# Side-chain requirements of a nanobody against a DUF465 protein

The target was a small DUF465 domain-containing protein from Pseudomonadota. The starting nanobody was modelled against a helical surface on which hydrophobic side chains lay among charged and polar ones.

Target sequence: MSHTPFELSEEFPEYAPLIQKMNKGDAHFQRLTEAYHTLNRYVHRAESDIEPTSHQYLEEMKVRRSHLKDEILQMLKTGSEKPESDTPSSENPSIHSDF

Starting nanobody: QVQLVESGGGLVQPGGSLRLSCVASGFSRAIRSFSATGWFRQAPGKEREGLSRIGGGSSGSTSYSDSVKGRFTISRDNAKNTVYLQMNSLKPEDTAVYYCARSLLRIGDLVKWDYWGQGTQVTVSS

Structure prediction before any mutation:
């Protein structure tokens, strides 16, 4: 079985547990990761000459893949910065907001 | 929170016109730039029917089903995050609930419509 490059677990190893959690709990995140994987497989097959694809279209798909990756990363950054509180203290701002 | 909201439906006489709007929220600008939007309808007792779609990007490619080609026009206003369906020369058989939908990605004919609006009723009657 050939290895597909640019898998999300390879791109964001530090987020691997959070990726699994968010795929189960956030439908939008799941749809983003599914779209990323679909596009990544397409690009890999096109670069391996399995799919007939023009150079211009392939480059466009790579740009879209980059945008999906950036969107996923932004959600991961936001998710890692919102820790659960065991108390309902809304005035506990020591939880760090900004990346 | 991702959300699509249709508006602009109503009662109109045969031969009349309506413009439907689909306002999207919860998508980043980058995702909006390449996601596709489509219009669908479902009449009582019939299966949901695809009518038109518009791709992302500045040029936005369009396609239409044969049932509405020449009468309906899809367009968008990126500044308002809105996609429109201009419906002209309406007929009683156009009576249906109209839905907008959005796909995160289209590769050739590979389209999955992941997000749907609630629908807006269009009734064409004398």
């Amino acid at each position: 079985m050939s290895h597909t490059p640019f898998e999300l677990s390879e791109e964001f190893p530090e987020y691997a547990p959070l990726i699994q959690k968010m795929n189960k709990g956030d439908a939008h995140f799941q749809r983003l990761t599914e779209a990323y994987h679909t596009l990544n497989r397409y690009v890999h097959r096109a670069e391996s000459d399995i799919e007939p694809t023009s150079h211009q279209y392939l480059e466009e798909m790579k740009v879209r893949r980059s945008h999906l990756k950036d969107e996923i990363l932004q959600m991961l950054k936001t998710g890692s910065e919102k820790p659960e509180s065991d108390t309902p203290s809304s005035e506990n701002p020591s939880i760090h907001s900004d990346f | 929170q991702v959300q699509l909201v249709e508006s602009g439906g109503g009662l109109v006489q045969p031969g009349g016109s309506l413009r439907l709007s689909c306002v999207a929220s919860g998508f980043s600008r980058a995702i909006r730039s390449f996601s596709a939007t489509g219009w669908f309808r479902q009449a009582p007792g019939k299966e949901r029917e695809g009518l038109s779609r518009i791709g992302g990007g500045s040029s936005g490619s369009t396609s239409y089903s044969d049932s509405v080609k020449g009468r309906f026009t899809i367009s968008r206003d990126n500044a308002k995050n809105t996609v429109y369906l201009q419906m002209n020369s309406l007929k009683p058989e156009d009576t249906a609930v109209y839905y907008c939908a959005r796909s995160l990605l289209r590769i050739g004919d590979l389209v999955k419509w992941d997000y749907w609006g609630q629908g807006t009723q269009v009734t064409v009657s004398s």

All complexes were computed, and every binding outcome was a prediction drawn from them rather than a measurement. Residues are numbered sequentially along each chain, not by an antibody scheme.

Initially, the binder's CDR1 lay against target R64, H67, L68 and E71, while CDR3 followed the target helix from H28 to Y42 and made a backbone hydrogen bond to target Y57. Each variant was made from the best design up to that point, called the working design.

## CDR3 and the CDR2 margin

The substitution R106S in CDR3 was predicted to be beneficial. Arginine and serine both only grazed target Y57 and R64, although the binder's pose shifted. Removing a long, positive side chain near the target's R64 may have relieved repulsion or crowding. S106 entered the working design.

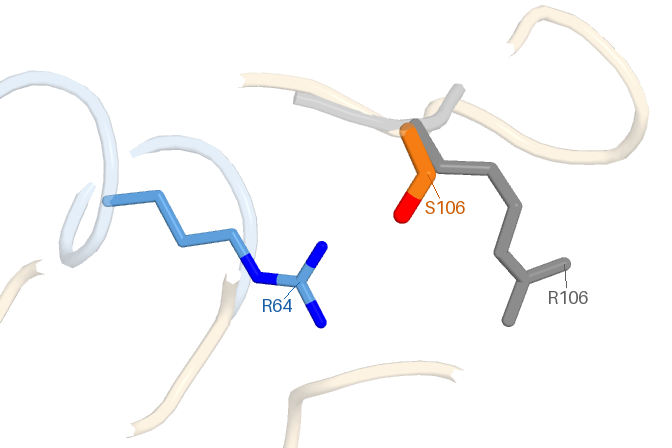
R106S beside target R64, with the old side chain in gray, the new one in orange and the target in blue. Here and below, any dashes link polar atoms that lie close in one sampled model; the text follows the consensus of the predictions, so the two can differ.

When G57R in CDR2 was combined with L104Y and S106T in CDR3, computed binding fell sharply. Binder L104 had rested against target R31 and L32, while binder G57 and S106 made only marginal contacts. The variant could not be placed reliably and was discarded. Crowding at position 104 or a new positive charge near target R64 could have contributed, but the effects were not separable.

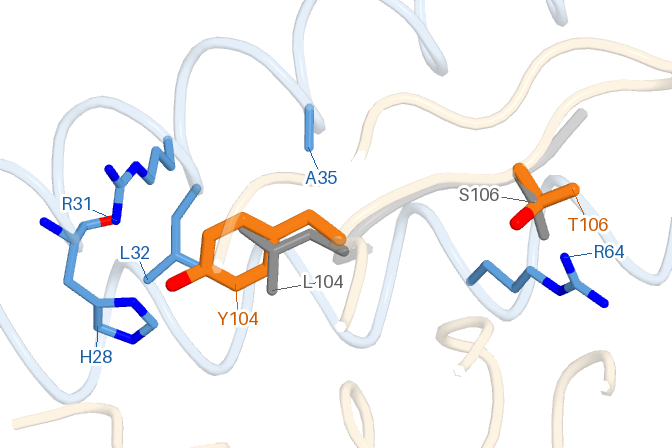
L104Y and S106T laid onto the earlier pose, with target H28, R31, L32, A35 and R64.

K112R in CDR3 left computed binding essentially unchanged. Arginine preserved the salt bridge that lysine had made with target E34, as expected of two long, positive side chains. The working design kept lysine.

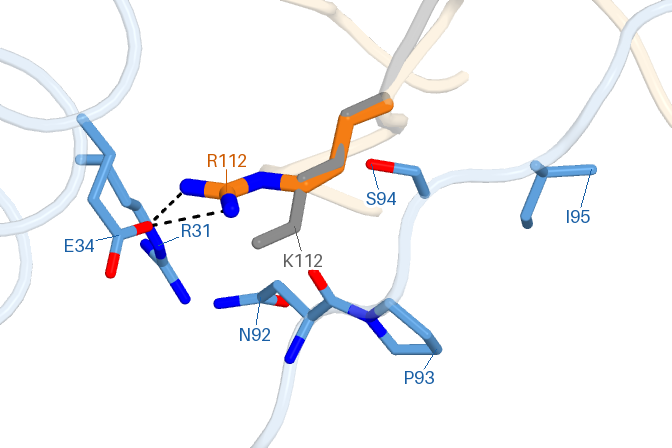
K112R near target R31, E34 and N92 to I95, with the old binder laid onto the new pose.

In CDR2, G56Y was predicted to be deleterious and was not retained. Glycine had lightly touched target R64, whereas tyrosine found no consistent partner, so the ring added bulk without adding interface.

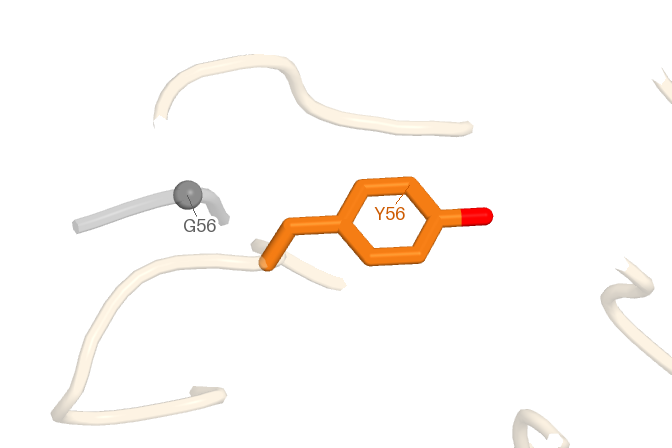
G56Y, with no target residue close enough to be drawn.

G56E, at the same position, lowered computed binding too. Although its charge complemented target R64, glutamate only brushed that residue, and the pose shifted. The contacts explained neither result well; the loop may have needed the backbone freedom of glycine, which was kept.

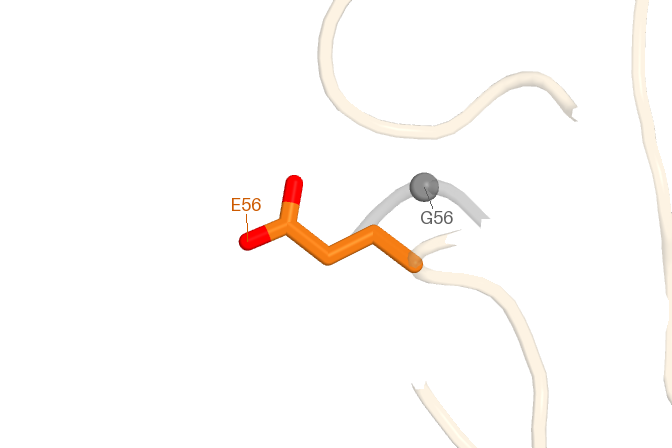
G56E, with no target residue within drawing distance.

## CDR3 along the target helix

With the CDR3 substitutions L105W, D109N and L110S together, computed binding went up. Tryptophan covered the same target residues as leucine, A35, T38 and L39, with a broader hydrophobic surface. Binder N109 lightly touched target S97, where aspartate had lacked a stable partner, and binder S110 gave up leucine's faint contact with target T38.

The pose also shifted, and the target's C-terminal tail joined the interface: binder R53, K112 and W113 now lay against target F99, S94 and I95, respectively. This wider interface plausibly contributed, though no single substitution could be credited. All three were carried forward.

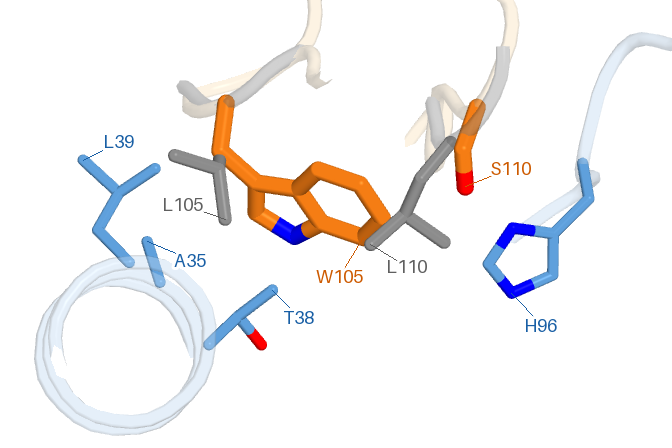
L105W and L110S with target A35, T38, L39 and H96, the old binder laid onto the new pose.

Y115L, at the end of CDR3, was predicted to be strongly deleterious. Tyrosine had hydrogen-bonded to target H28 and lain against target R31. Leucine offered neither a hydroxyl nor a flat ring, and no dependable pose emerged. Tyrosine stayed.

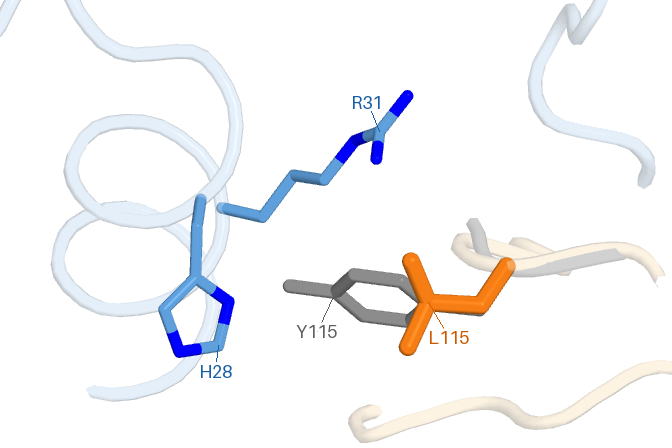
Y115L laid onto the earlier pose, beside target H28 and R31.

K112S raised computed binding. Lysine had formed the salt bridge with target E34 and contacted target S94 and H96, whereas serine merely skimmed S94. Elsewhere, binder S106 gained a hydrogen bond to target R64, and binder L104 lost contact with target A35. The salt bridge was evidently dispensable in this background, and a shorter side chain may have let CDR3 settle more favorably. S112 joined the working design.

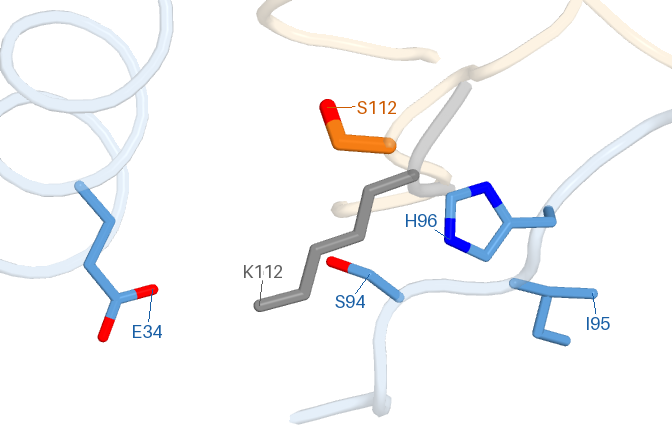
K112S with target E34, S94, I95 and H96.

S110T was predicted to be neutral. Serine had made glancing contacts with target H96 and S97, and threonine kept only the one with H96. An extra methyl group apparently mattered little at this edge of the interface, and serine was retained.

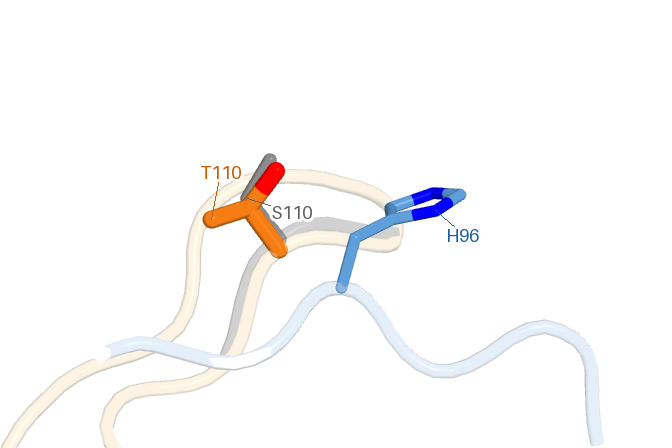
S110T beside target H96.

## Packing by CDR1 and CDR3

The CDR1 substitution I31K sent computed binding steeply down. In the working design, isoleucine sat against target L68; with lysine, the complex had no well-defined arrangement. Placing a charge on this hydrophobic patch probably cost more than the nearby target E71 could repay, and isoleucine was kept.

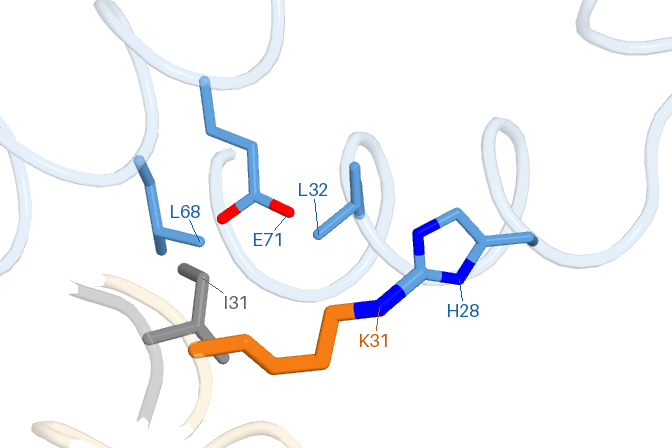
I31K among target H28, L32, L68 and E71.

For I107W in CDR3, the prediction was deleterious. Tryptophan retained isoleucine's contacts with target L39 and Y42 and also reached V43, A46, T53, Y57 and M61. Other contacts changed with it: binder L104 regained target A35, binder W105 exchanged target L39 for Y42, and binder W113 lost its packing against target I95 and S97. The larger local footprint may have come at the expense of neighboring fit and the hold on the tail. The variant was set aside.

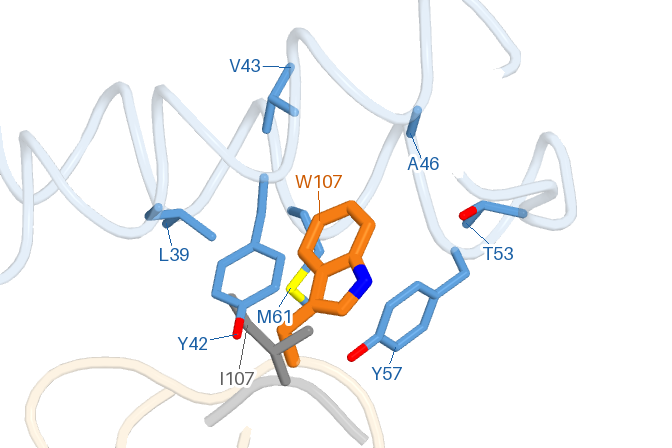
I107W with target L39, Y42, V43, A46, T53, Y57 and M61.

A30Q and F34Y in CDR1, made together with I107Y, greatly reduced computed binding. Binder A30 had contacted target H67, binder F34 had spanned target R64, H67 and L68, and binder I107 had met target L39 and Y42. Each replacement added size and polarity at a packed position, but with no trustworthy pose the loss could not be assigned among them. None was kept.

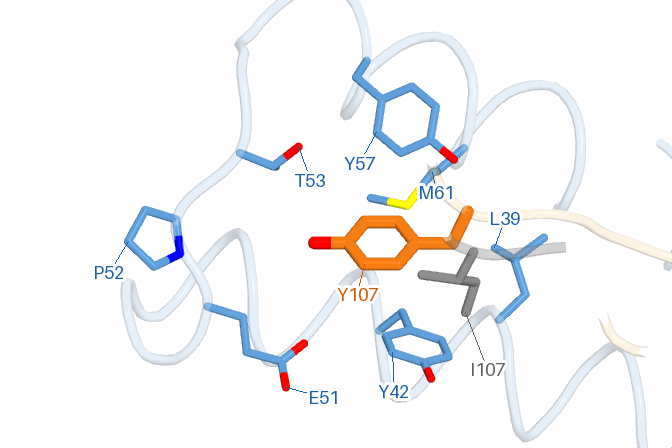
I107Y with target L39, Y42, E51, P52, T53, Y57 and M61.

## Around target H28 and H67

Y115Q caused a large drop in computed binding and was rejected. No reliable complex was obtained. Glutamine can form hydrogen bonds, but it presumably lacked the reach and flat surface with which tyrosine engaged target H28 and R31 at once.

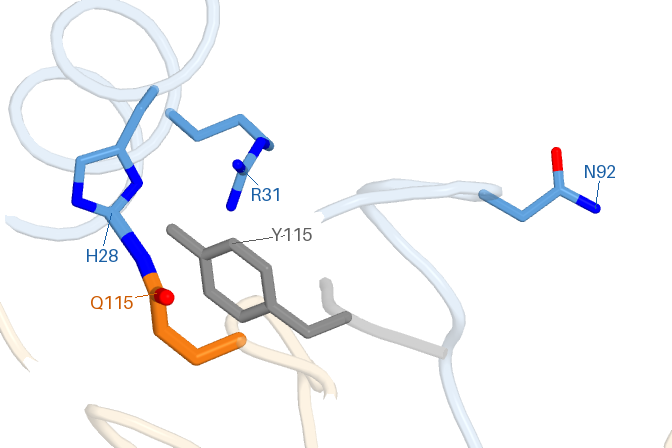
Y115Q near target H28, R31 and N92.

A30N was predicted to be highly deleterious. Asparagine lost alanine's contact with target H67 and found no lasting alternative, while binder F34 came away from target R64, H67 and L68. A larger, polar group here seemed to unseat the neighboring part of CDR1, so alanine remained.

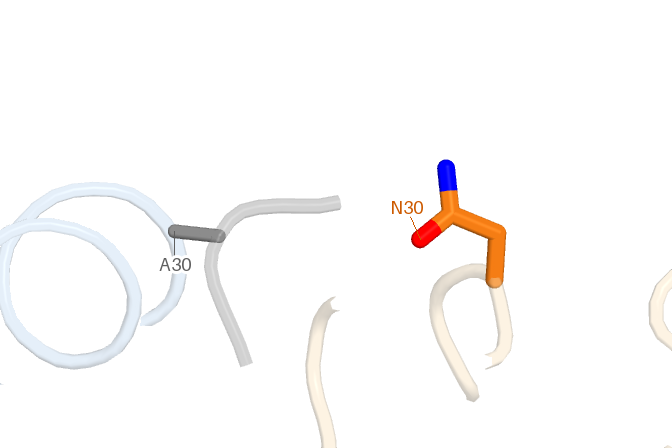
A30N with the old binder laid onto the new pose and no target residue near enough to draw.

With L104F in CDR3, computed binding went far down. Leucine had fitted against target R31 and L32, but the phenylalanine variant could not be positioned with confidence. Together with the earlier variant containing L104Y, this suggested a space suited to a branched aliphatic side chain rather than a ring. Leucine was retained.

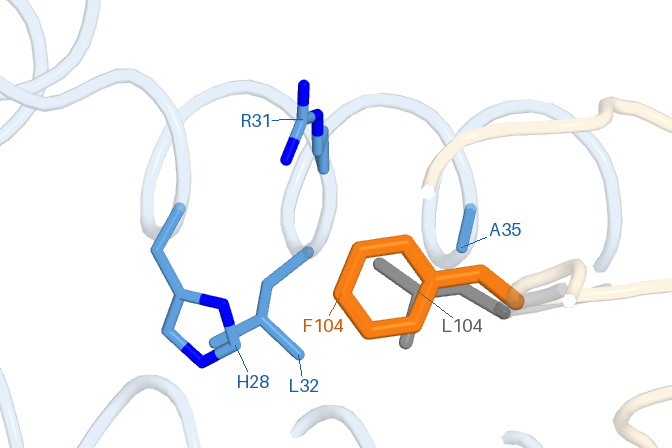
L104F with target H28, R31, L32 and A35.

A30G lowered computed binding severely and was not adopted. Without the methyl group, the contact with target H67 disappeared. Binder F34 also lost target R64, and binder W113 and the framework residue W116 lost target S97 and I95, respectively. Reduced packing and a more flexible backbone may both have contributed.

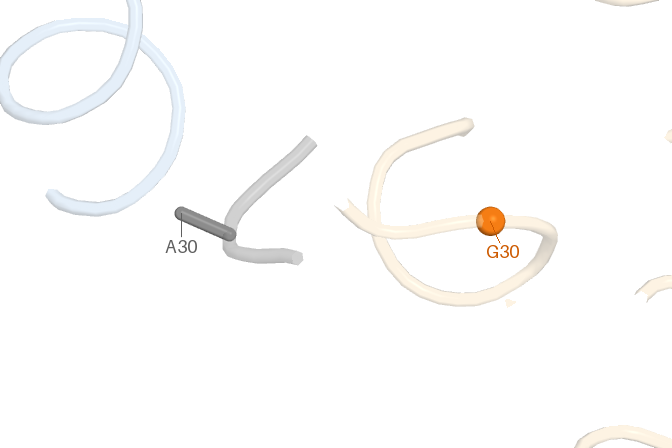
A30G with the old binder laid onto the new pose and no target residue in drawing range.

A30T was predicted to be deleterious, though less so than asparagine or glycine. Threonine maintained the contact with target H67, which may explain the milder loss, but binder W113 and W116 again parted from target S97 and I95. The local contacts did not explain those distant changes. Alanine stayed in the working design.

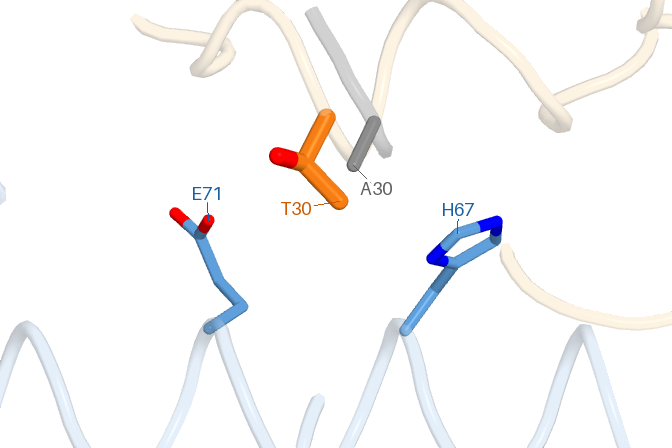
A30T beside target H67 and E71.

Y115F brought computed binding down sharply. Phenylalanine still lay against target H28 and R31 but could not hydrogen-bond to H28. A new contact between binder L104 and target A35, and a backbone hydrogen bond from binder S106 to target Y57, did not compensate. Because only the hydroxyl was removed, the result pointed to that hydrogen bond with H28 as important, consistent with the leucine and glutamine variants. Tyrosine was kept.

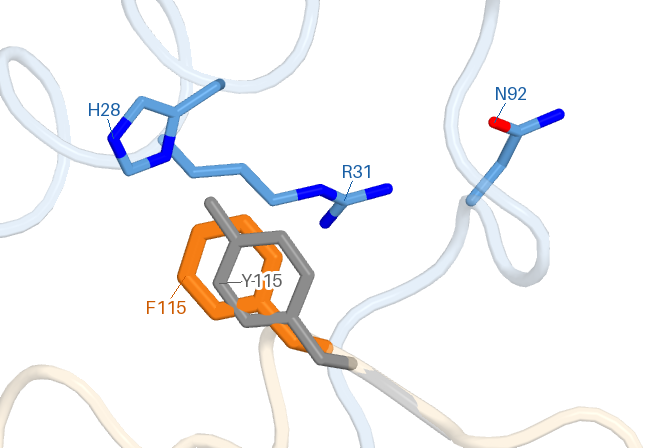
Y115F near target H28, R31 and N92.

## The interface as a whole

The best design carried L105W, R106S, D109N, L110S and K112S, all in CDR3. Its computed binding was far above that of the starting nanobody, and its interface was predicted with confidence.

Final nanobody: QVQLVESGGGLVQPGGSLRLSCVASGFSRAIRSFSATGWFRQAPGKEREGLSRIGGGSSGSTSYSDSVKGRFTISRDNAKNTVYLQMNSLKPEDTAVYYCARSLWSIGNSVSWDYWGQGTQVTVSS

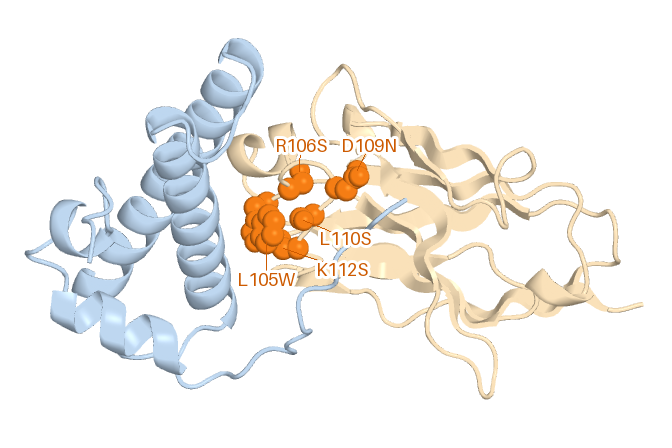
The final complex, with the target in pale blue, the binder in pale orange and side chains that differ from the start as orange spheres.

Along the target helix from H28 to Y42, the predictions favored a hydrophobic CDR3 surface of closely matched size: leucine at binder position 104, isoleucine at 107 and, as part of a combined change, tryptophan at 105. Hydrogen bonds flanked this surface, from binder Y115 to target H28, from binder S106 to target R64, and from the backbone of binder G108 to target Y57. In CDR1, they favored alanine at position 30 against target H67 and a hydrophobic residue at 31 against target L68, with binder F34 packed alongside and binder S28 hydrogen-bonded to target E71.

The favored design also held the target's tail, with binder W113 and W116 at target I95 and binder F40, R53 and S63 at target F99, although none of these binder positions was varied. Small, uncharged serines were preferred over the original positive residues at 106 and 112, and glycine was preferred at 56. The predictions argued against aromatic rings at 104 or 107, a positive charge at 31, anything larger or smaller than alanine at 30, and loss of the tyrosine hydroxyl at 115. Neither a salt bridge nor a larger local footprint ensured better computed binding, so each side chain had to be judged by its effect on the whole interface.